# A nanobody against the helical face of an RNase H-like domain

The nanobody covers a mostly helical surface of its target, a reverse transcriptase RNase H-like domain-containing protein. Leucines, an isoleucine and aromatic rings lie there alongside arginines, glutamines and an aspartate. Every structure and binding outcome described here comes from computation, and none has been measured.

Target sequence: MSSPVLIAPDFEKQFKLAVDASDNGIGAVLLQADEHGVDHPVCYYSKKFDKHQKNYSTIEKETLALILGLQHFDVYLGTTSFPITVYTDHNPLTFLSKMKNKNQRLMRWSLFLQSYNVDIKHIKGEDNVVPDSLSRI

Starting nanobody: QLQLQESGPGLVKPSETLSLTCTVSGGSIGSDPFLWGWIRQPPGKGLEWIGHILYDVGPNYEPSLENRVTISVDTSKNQFSLKLSSVTAADTAVYYCARFISSRKVDHRGQGTLVTVSS

Computed backbone of the complex, before any changes:
């Protein structure tokens, strides 16, 4: 698509969130499917890491992208009864289970994430273009 | 027993910076999985969310205040702070520090401190 068209949110339907991190920041896009099942952007977000966050591990940066995305879009996500489908280009389920006993930052973050009903799905990096571009600035 | 205590000047001149500190006891900002932040109640009005911070993630602010507000953490003192720049009479309110269990729900709050913006 050469130019995505933003849609108005429908609070009676599931929201989806696509996120990605780079060395320097995060990108996120809030999505909803149309009547044909095609995802359209509702809103975009990007944020640069501070000097400490730039030195976080890859898994910490990926988790931070998810947290920052959820916090930014809370006006849409905080009242939904639906699971929030999260798209990321890394293997998301195994990294959450691996981190909870080994890293105090990631343990604290995993406990915070329990306040959201998320269903994390892998998406190929080539299909996660908008969050990736946003994460680079 | 989690306790939150606001401190700071109760009188601030217009155009200056309002600065408050919240001291946390019975909990840990650096290790507990909660958001720490500020709400306020202007005279005769309802509660207004200012913002909150998750340690090592950073702050999230009310969009209308975002360019004037800074929330920061000092884990060594177990304190978090509010700075609100360029204040006007509209910023007069009772300010509360609070712990948020989710981005939308407060579970503990301080007693509040009145800050008056007056020339």

Numbering is sequential along each chain and follows no antibody scheme. Each variant is built on and compared with the incumbent, the best design so far.

## CDR2 and the hydrophobic surface

If Leu54→Ile is applied to the binder, predicted binding goes down sharply. Leu54, in CDR2, rests against the target's Phe112, whereas the variant has no reliable modelled pose. The two side chains match in size and greasiness, so shape is the probable cause: isoleucine branches closer to the backbone.

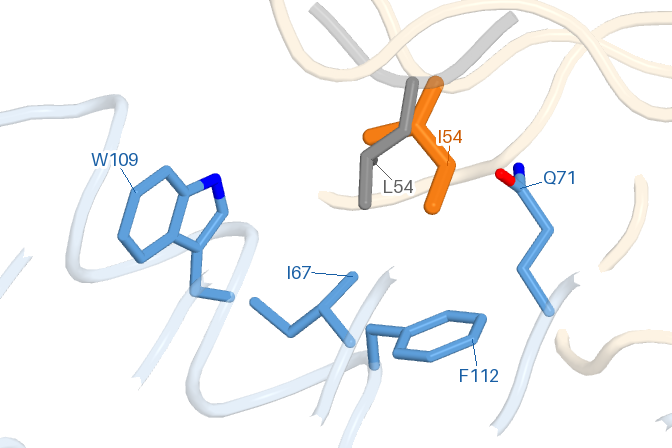
Leu54→Ile, with the old side chain in gray, the new one in orange and target Ile67, Gln71, Trp109 and Phe112 in blue. Here and below, any dashes link polar atoms that lie close in one sampled model; the text goes by what most predictions agree on, which may be fewer bonds.

Val57→Asn, further along CDR2, is likely a major setback. Val57 nestles among the target's Leu64, Ile67, Leu68 and Trp109 and makes a backbone hydrogen bond with its Gln53. With asparagine, no convincing complex emerges. An amide among these nonpolar groups would presumably give up water without finding good partners.

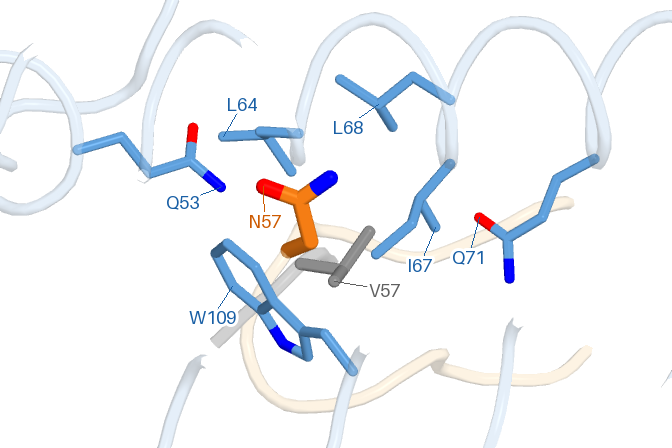
Val57→Asn laid onto the incumbent's pose, among target Leu64, Ile67, Leu68 and Trp109.

In silico, Val57→Phe should greatly lower affinity for the target. Phenylalanine keeps the position hydrophobic, yet the binder can no longer be placed with confidence. The pocket that holds valine may be too small for a ring.

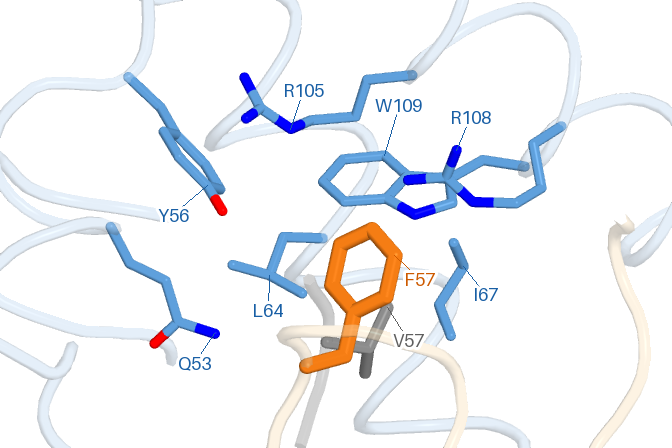
Val57→Phe laid onto the incumbent's pose, near target Tyr56, Leu64, Ile67 and Trp109.

## CDR3 beside target Asp74

If Ser103→Gly is applied, binding is predicted to go up, and this variant becomes the incumbent. Ser103 touches and hydrogen-bonds to the target's Asp74. Glycine only grazes target Asp74 and Tyr116, but the binder's neighbouring Ser102 now settles against Tyr116. Glycine allows backbone angles that other residues resist, so it may let the loop sit better despite the lost bond.

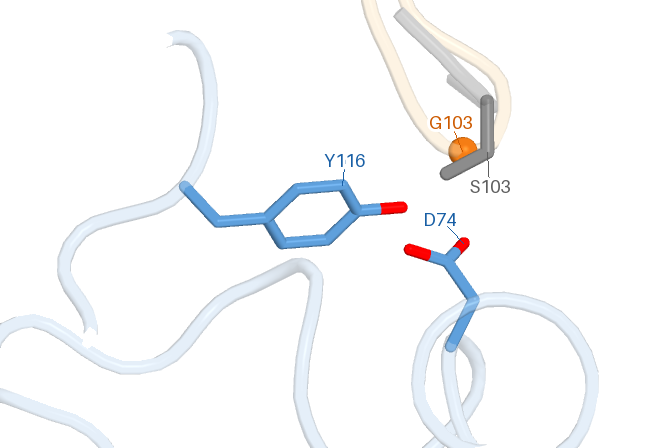
Ser103→Gly beside target Asp74 and Tyr116.

Arg104→Leu is likely a setback. Both side chains make only glancing contact with the target's Asp74, so the contacts do not explain the result. Losing a longer-range attraction to that acid is one possibility.

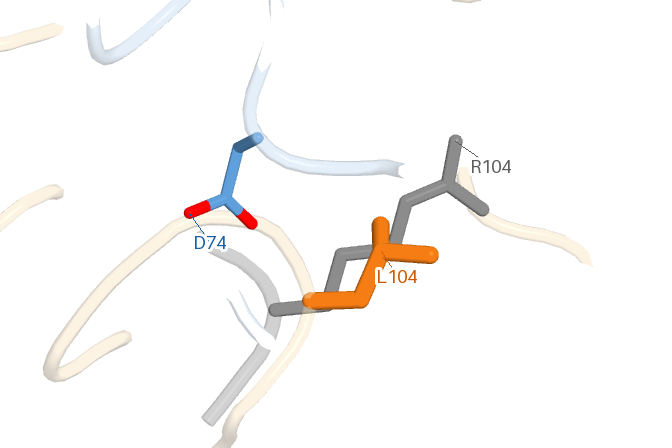
Arg104→Leu beside target Asp74.

In silico, Gly103→Tyr should lower affinity. The ring lies against the target's Gln71 and Asp74, but binder Ser102 loses its contact with target Tyr116. The added packing seems not to repay the disturbance next door.

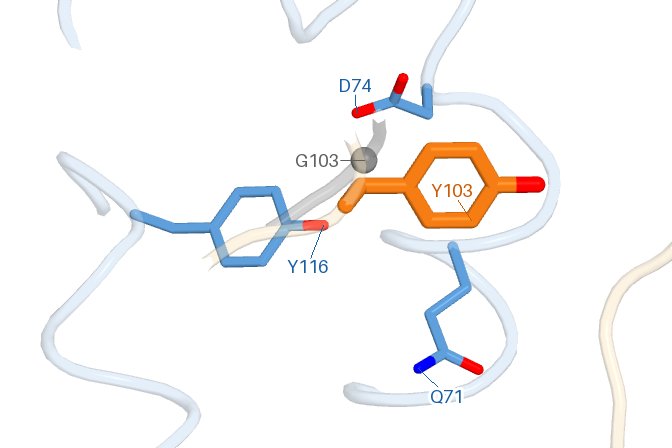
Gly103→Tyr with target Gln71, Asp74 and Tyr116.

With Gly103→Lys, predicted binding falls steeply. Lysine could in principle pair with the target's Asp74, but it hardly reaches it, and binder Ser102 again parts from target Tyr116. Glycine outranks serine, tyrosine and lysine here, which suggests that the loop does best with no side chain at this position.

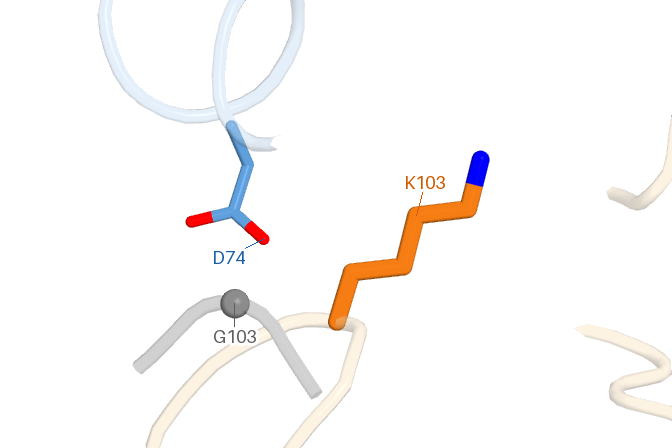
Gly103→Lys beside target Asp74.

## CDR2 and the target's arginines

Tyr55→Val is likely a wash, so the incumbent keeps its tyrosine. Both residues lean on the target's Arg108, and valine adds a backbone hydrogen bond with its Trp109. The ring appears dispensable, while the extra bond brings no evident net gain.

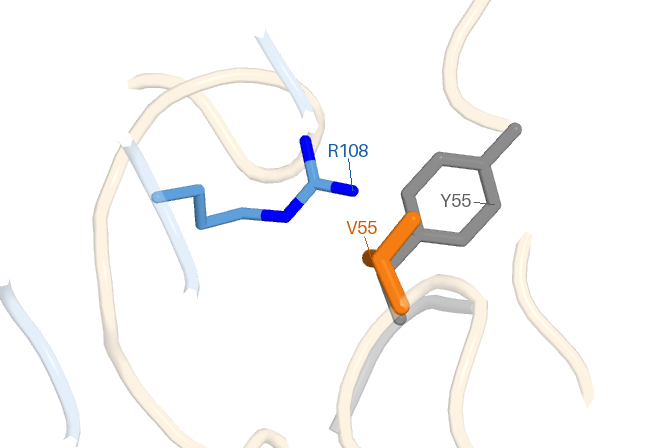
Tyr55→Val against target Arg108.

In silico, Asp56→Gln should weaken binding severely. The binder's Asp56 forms salt bridges with target Arg105 and Arg108, presses against Arg105 and Trp109, and makes backbone hydrogen bonds with target Gln53 and Tyr56. The variant yields no trustworthy pose. Glutamine is neutral and longer, so it probably both forfeits the charge pairing and strains the fit.

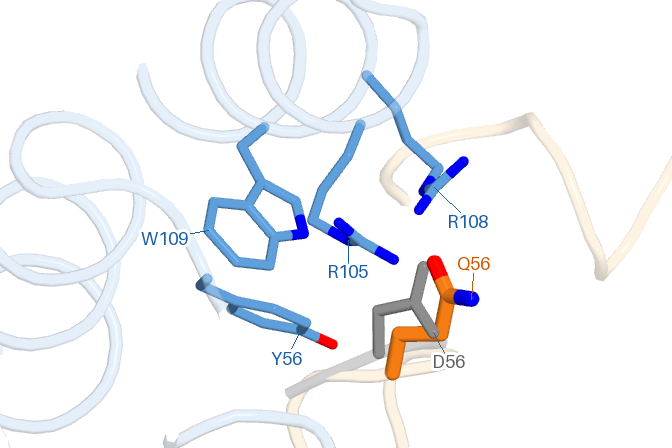
Asp56→Gln laid onto the incumbent's pose, with target Tyr56, Arg105, Arg108 and Trp109.

## CDR3 near target Ser115 and Tyr116

If Ser102→Arg is applied, computed binding goes up, and arginine is carried forward with Gly103. Serine rests on the target's Tyr116 alone. Arginine lies along both Ser115 and Tyr116 and hydrogen-bonds to the target backbone at Gly78 and Ser115. Its reach and hydrogen-donating tip plausibly account for the gain, which comes even though binder Asp56 stops packing against target Trp109.

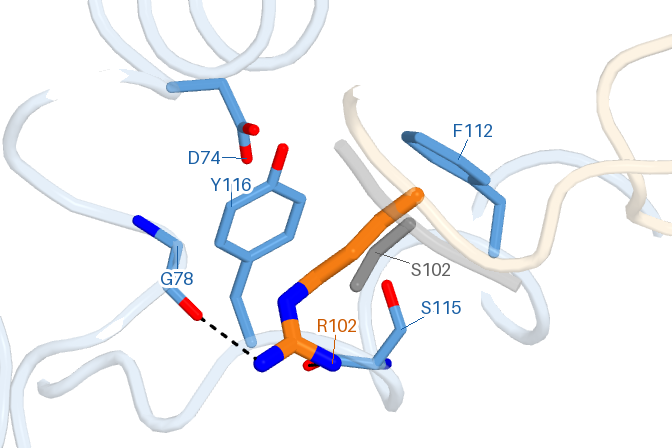
Ser102→Arg with target Asp74, Gly78, Phe112, Ser115 and Tyr116.

## The pocket around binder Val57

Val57→Gln is likely a large setback. Valine's contacts with target Leu64, Ile67, Leu68 and Trp109 give way to a complex too uncertain to interpret. Glutamine is both longer and more polar, and either property could unsettle this pocket.

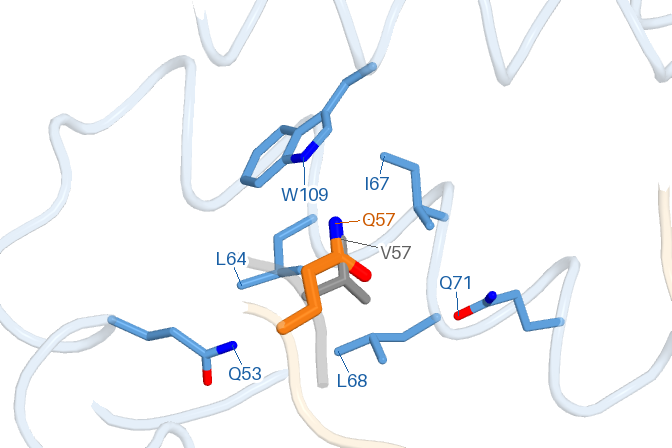
Val57→Gln laid onto the incumbent's pose, among target Leu64, Ile67, Leu68 and Trp109.

In silico, Val57→Leu together with Arg102→His should lower affinity greatly. No dependable pose remains to compare with the incumbent's. Leucine may crowd valine's pocket, and histidine may fall short of the target backbone at Gly78 and Ser115. Neither replacement is tried alone, so the loss cannot be assigned to one.

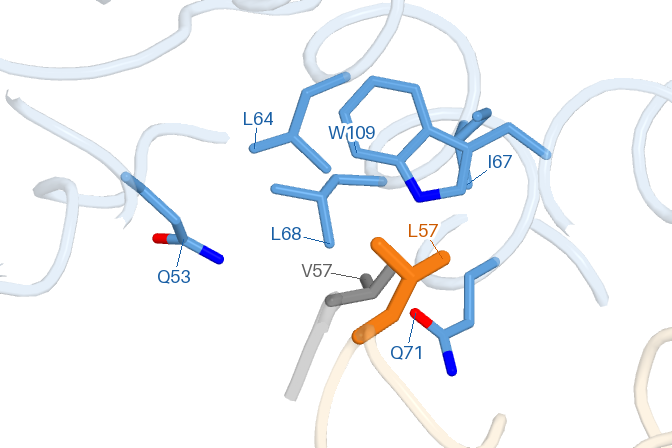
Val57→Leu with target Leu64, Ile67, Leu68 and Trp109.

## CDR1 and CDR2 around target Arg108

If Ser31→Arg and Tyr55→Val are applied together, binding is expected to rise, and both enter the incumbent. In CDR1, Ser31 skims the target's Arg108, while arginine skims its Gln104 as well. Val55 keeps tyrosine's contact with target Arg108 and again adds the backbone hydrogen bond with Trp109. Elsewhere, binder Asp56 regains its packing against that tryptophan, and binder Asn60 loses its hydrogen bond to target Gln71. Valine alone makes little difference on an earlier incumbent, which hints at a role for position 31 or for the combination, but Ser31→Arg is never isolated.

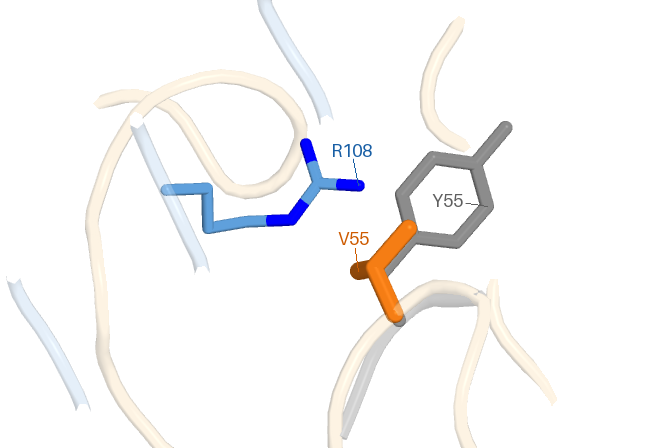
Tyr55→Val beside target Arg108.

Gly30→Glu with Val55→Trp is likely a setback. Position 30 keeps its backbone hydrogen bond with the target's Arg108, and tryptophan still lies against that arginine, but valine's backbone bond with target Trp109 disappears. Binder Asp56 gains a hydrogen bond to Trp109 while losing its backbone bond with target Gln53. This looks like an unhelpful shift of CDR2, for which either replacement could be responsible.

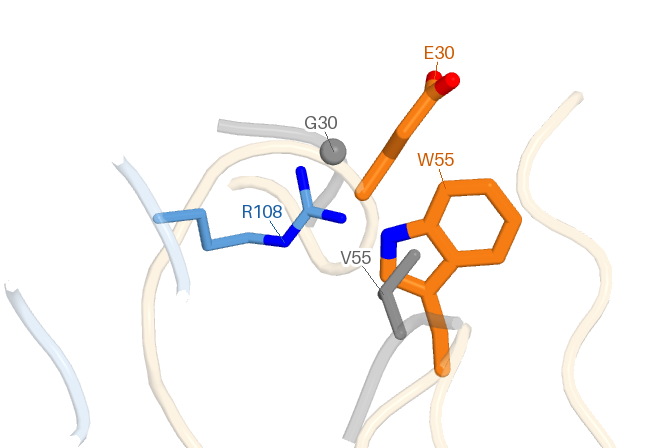
Val55→Trp and Gly30→Glu around target Arg108.

## The three loops along the target's helices

In silico, Ile101→Thr in CDR3 should leave affinity about the same, and isoleucine stays. Ile101 only brushes the target's Phe112 and Ser115, and threonine makes no lasting contact, although binder Gly103 picks up a backbone hydrogen bond with target Asp74. The side chain at 101 apparently contributes little to the interface.

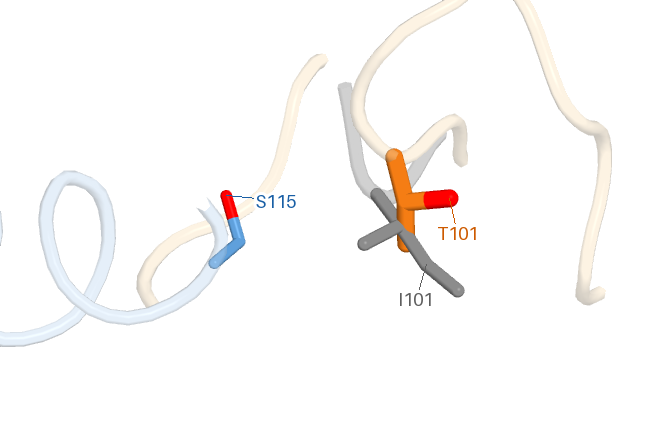
Ile101→Thr near target Ser115.

If Val55→Gln and Val57→Tyr are applied, predicted binding drops far below the incumbent's. The valines sit against target Arg108 and in the hydrophobic pocket respectively, and without them the binder finds no well-defined placement. Tyrosine is the natural suspect, given the result for phenylalanine at 57, but glutamine may share the blame.

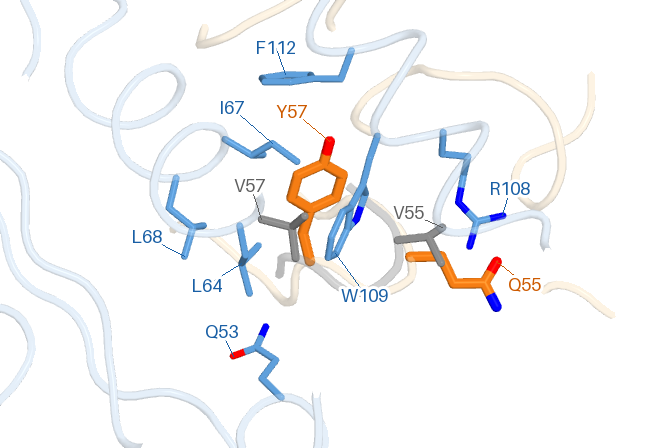
Val57→Tyr and Val55→Gln with target Leu64, Ile67, Leu68, Arg108 and Trp109.

Arg31→Gln in CDR1 is likely a wash, and the incumbent retains arginine. Either residue makes only faint contact with the target's Gln104 and Arg108. A positive charge therefore seems unnecessary at this position.

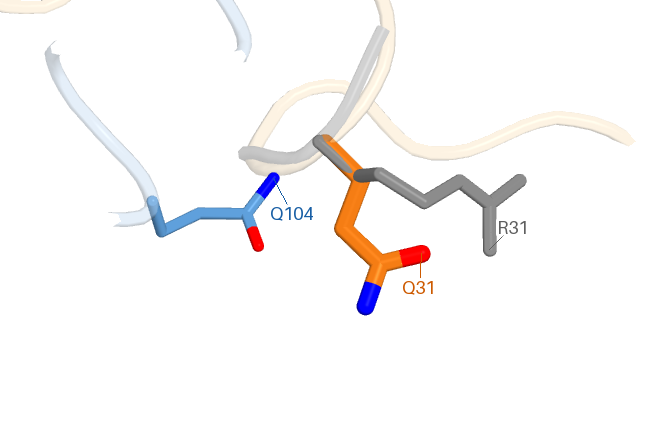
Arg31→Gln near target Gln104.

## The whole interface

The best design overall carries Ser31→Arg, Tyr55→Val, Ser102→Arg and Ser103→Gly. It is predicted to bind far better than the start, with a confidently modelled interface.

Final nanobody: QLQLQESGPGLVKPSETLSLTCTVSGGSIGRDPFLWGWIRQPPGKGLEWIGHILVDVGPNYEPSLENRVTISVDTSKNQFSLKLSSVTAADTAVYYCARFIRGRKVDHRGQGTLVTVSS

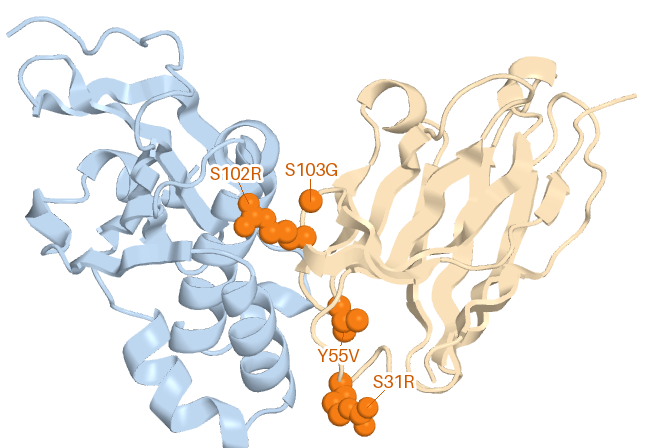
The final complex, with the target in pale blue, the binder in pale orange and the side chains that differ from the start as orange spheres.

The predictions favor a closely fitted CDR2 at the core. They call for leucine at 54 against target Phe112, a short acidic side chain at 56 paired with target Arg105 and Arg108, and a small hydrophobic valine at 57 among target Leu64, Ile67, Leu68 and Trp109. Position 55 accepts valine or tyrosine against target Arg108.

In CDR3, they favor a long, basic residue at 102 beside glycine at 103. In the final model, Arg102 forms a salt bridge with target Asp74, lies against Phe112, Ser115 and Tyr116, and hydrogen-bonds to the Ser115 backbone. CDR1 completes the footprint: Gly30 makes a backbone hydrogen bond with target Arg108, while Pro33 and Leu35, neither of them varied, help cover target Phe112. Binder positions 31 and 101 look more forgiving, accepting glutamine and threonine respectively.

The changes to avoid in the binder, according to the predictions, are polar or aromatic residues at 57, glutamine in place of the acid at 56, isoleucine at 54, a side chain at 103, and leucine in place of the arginine at 104.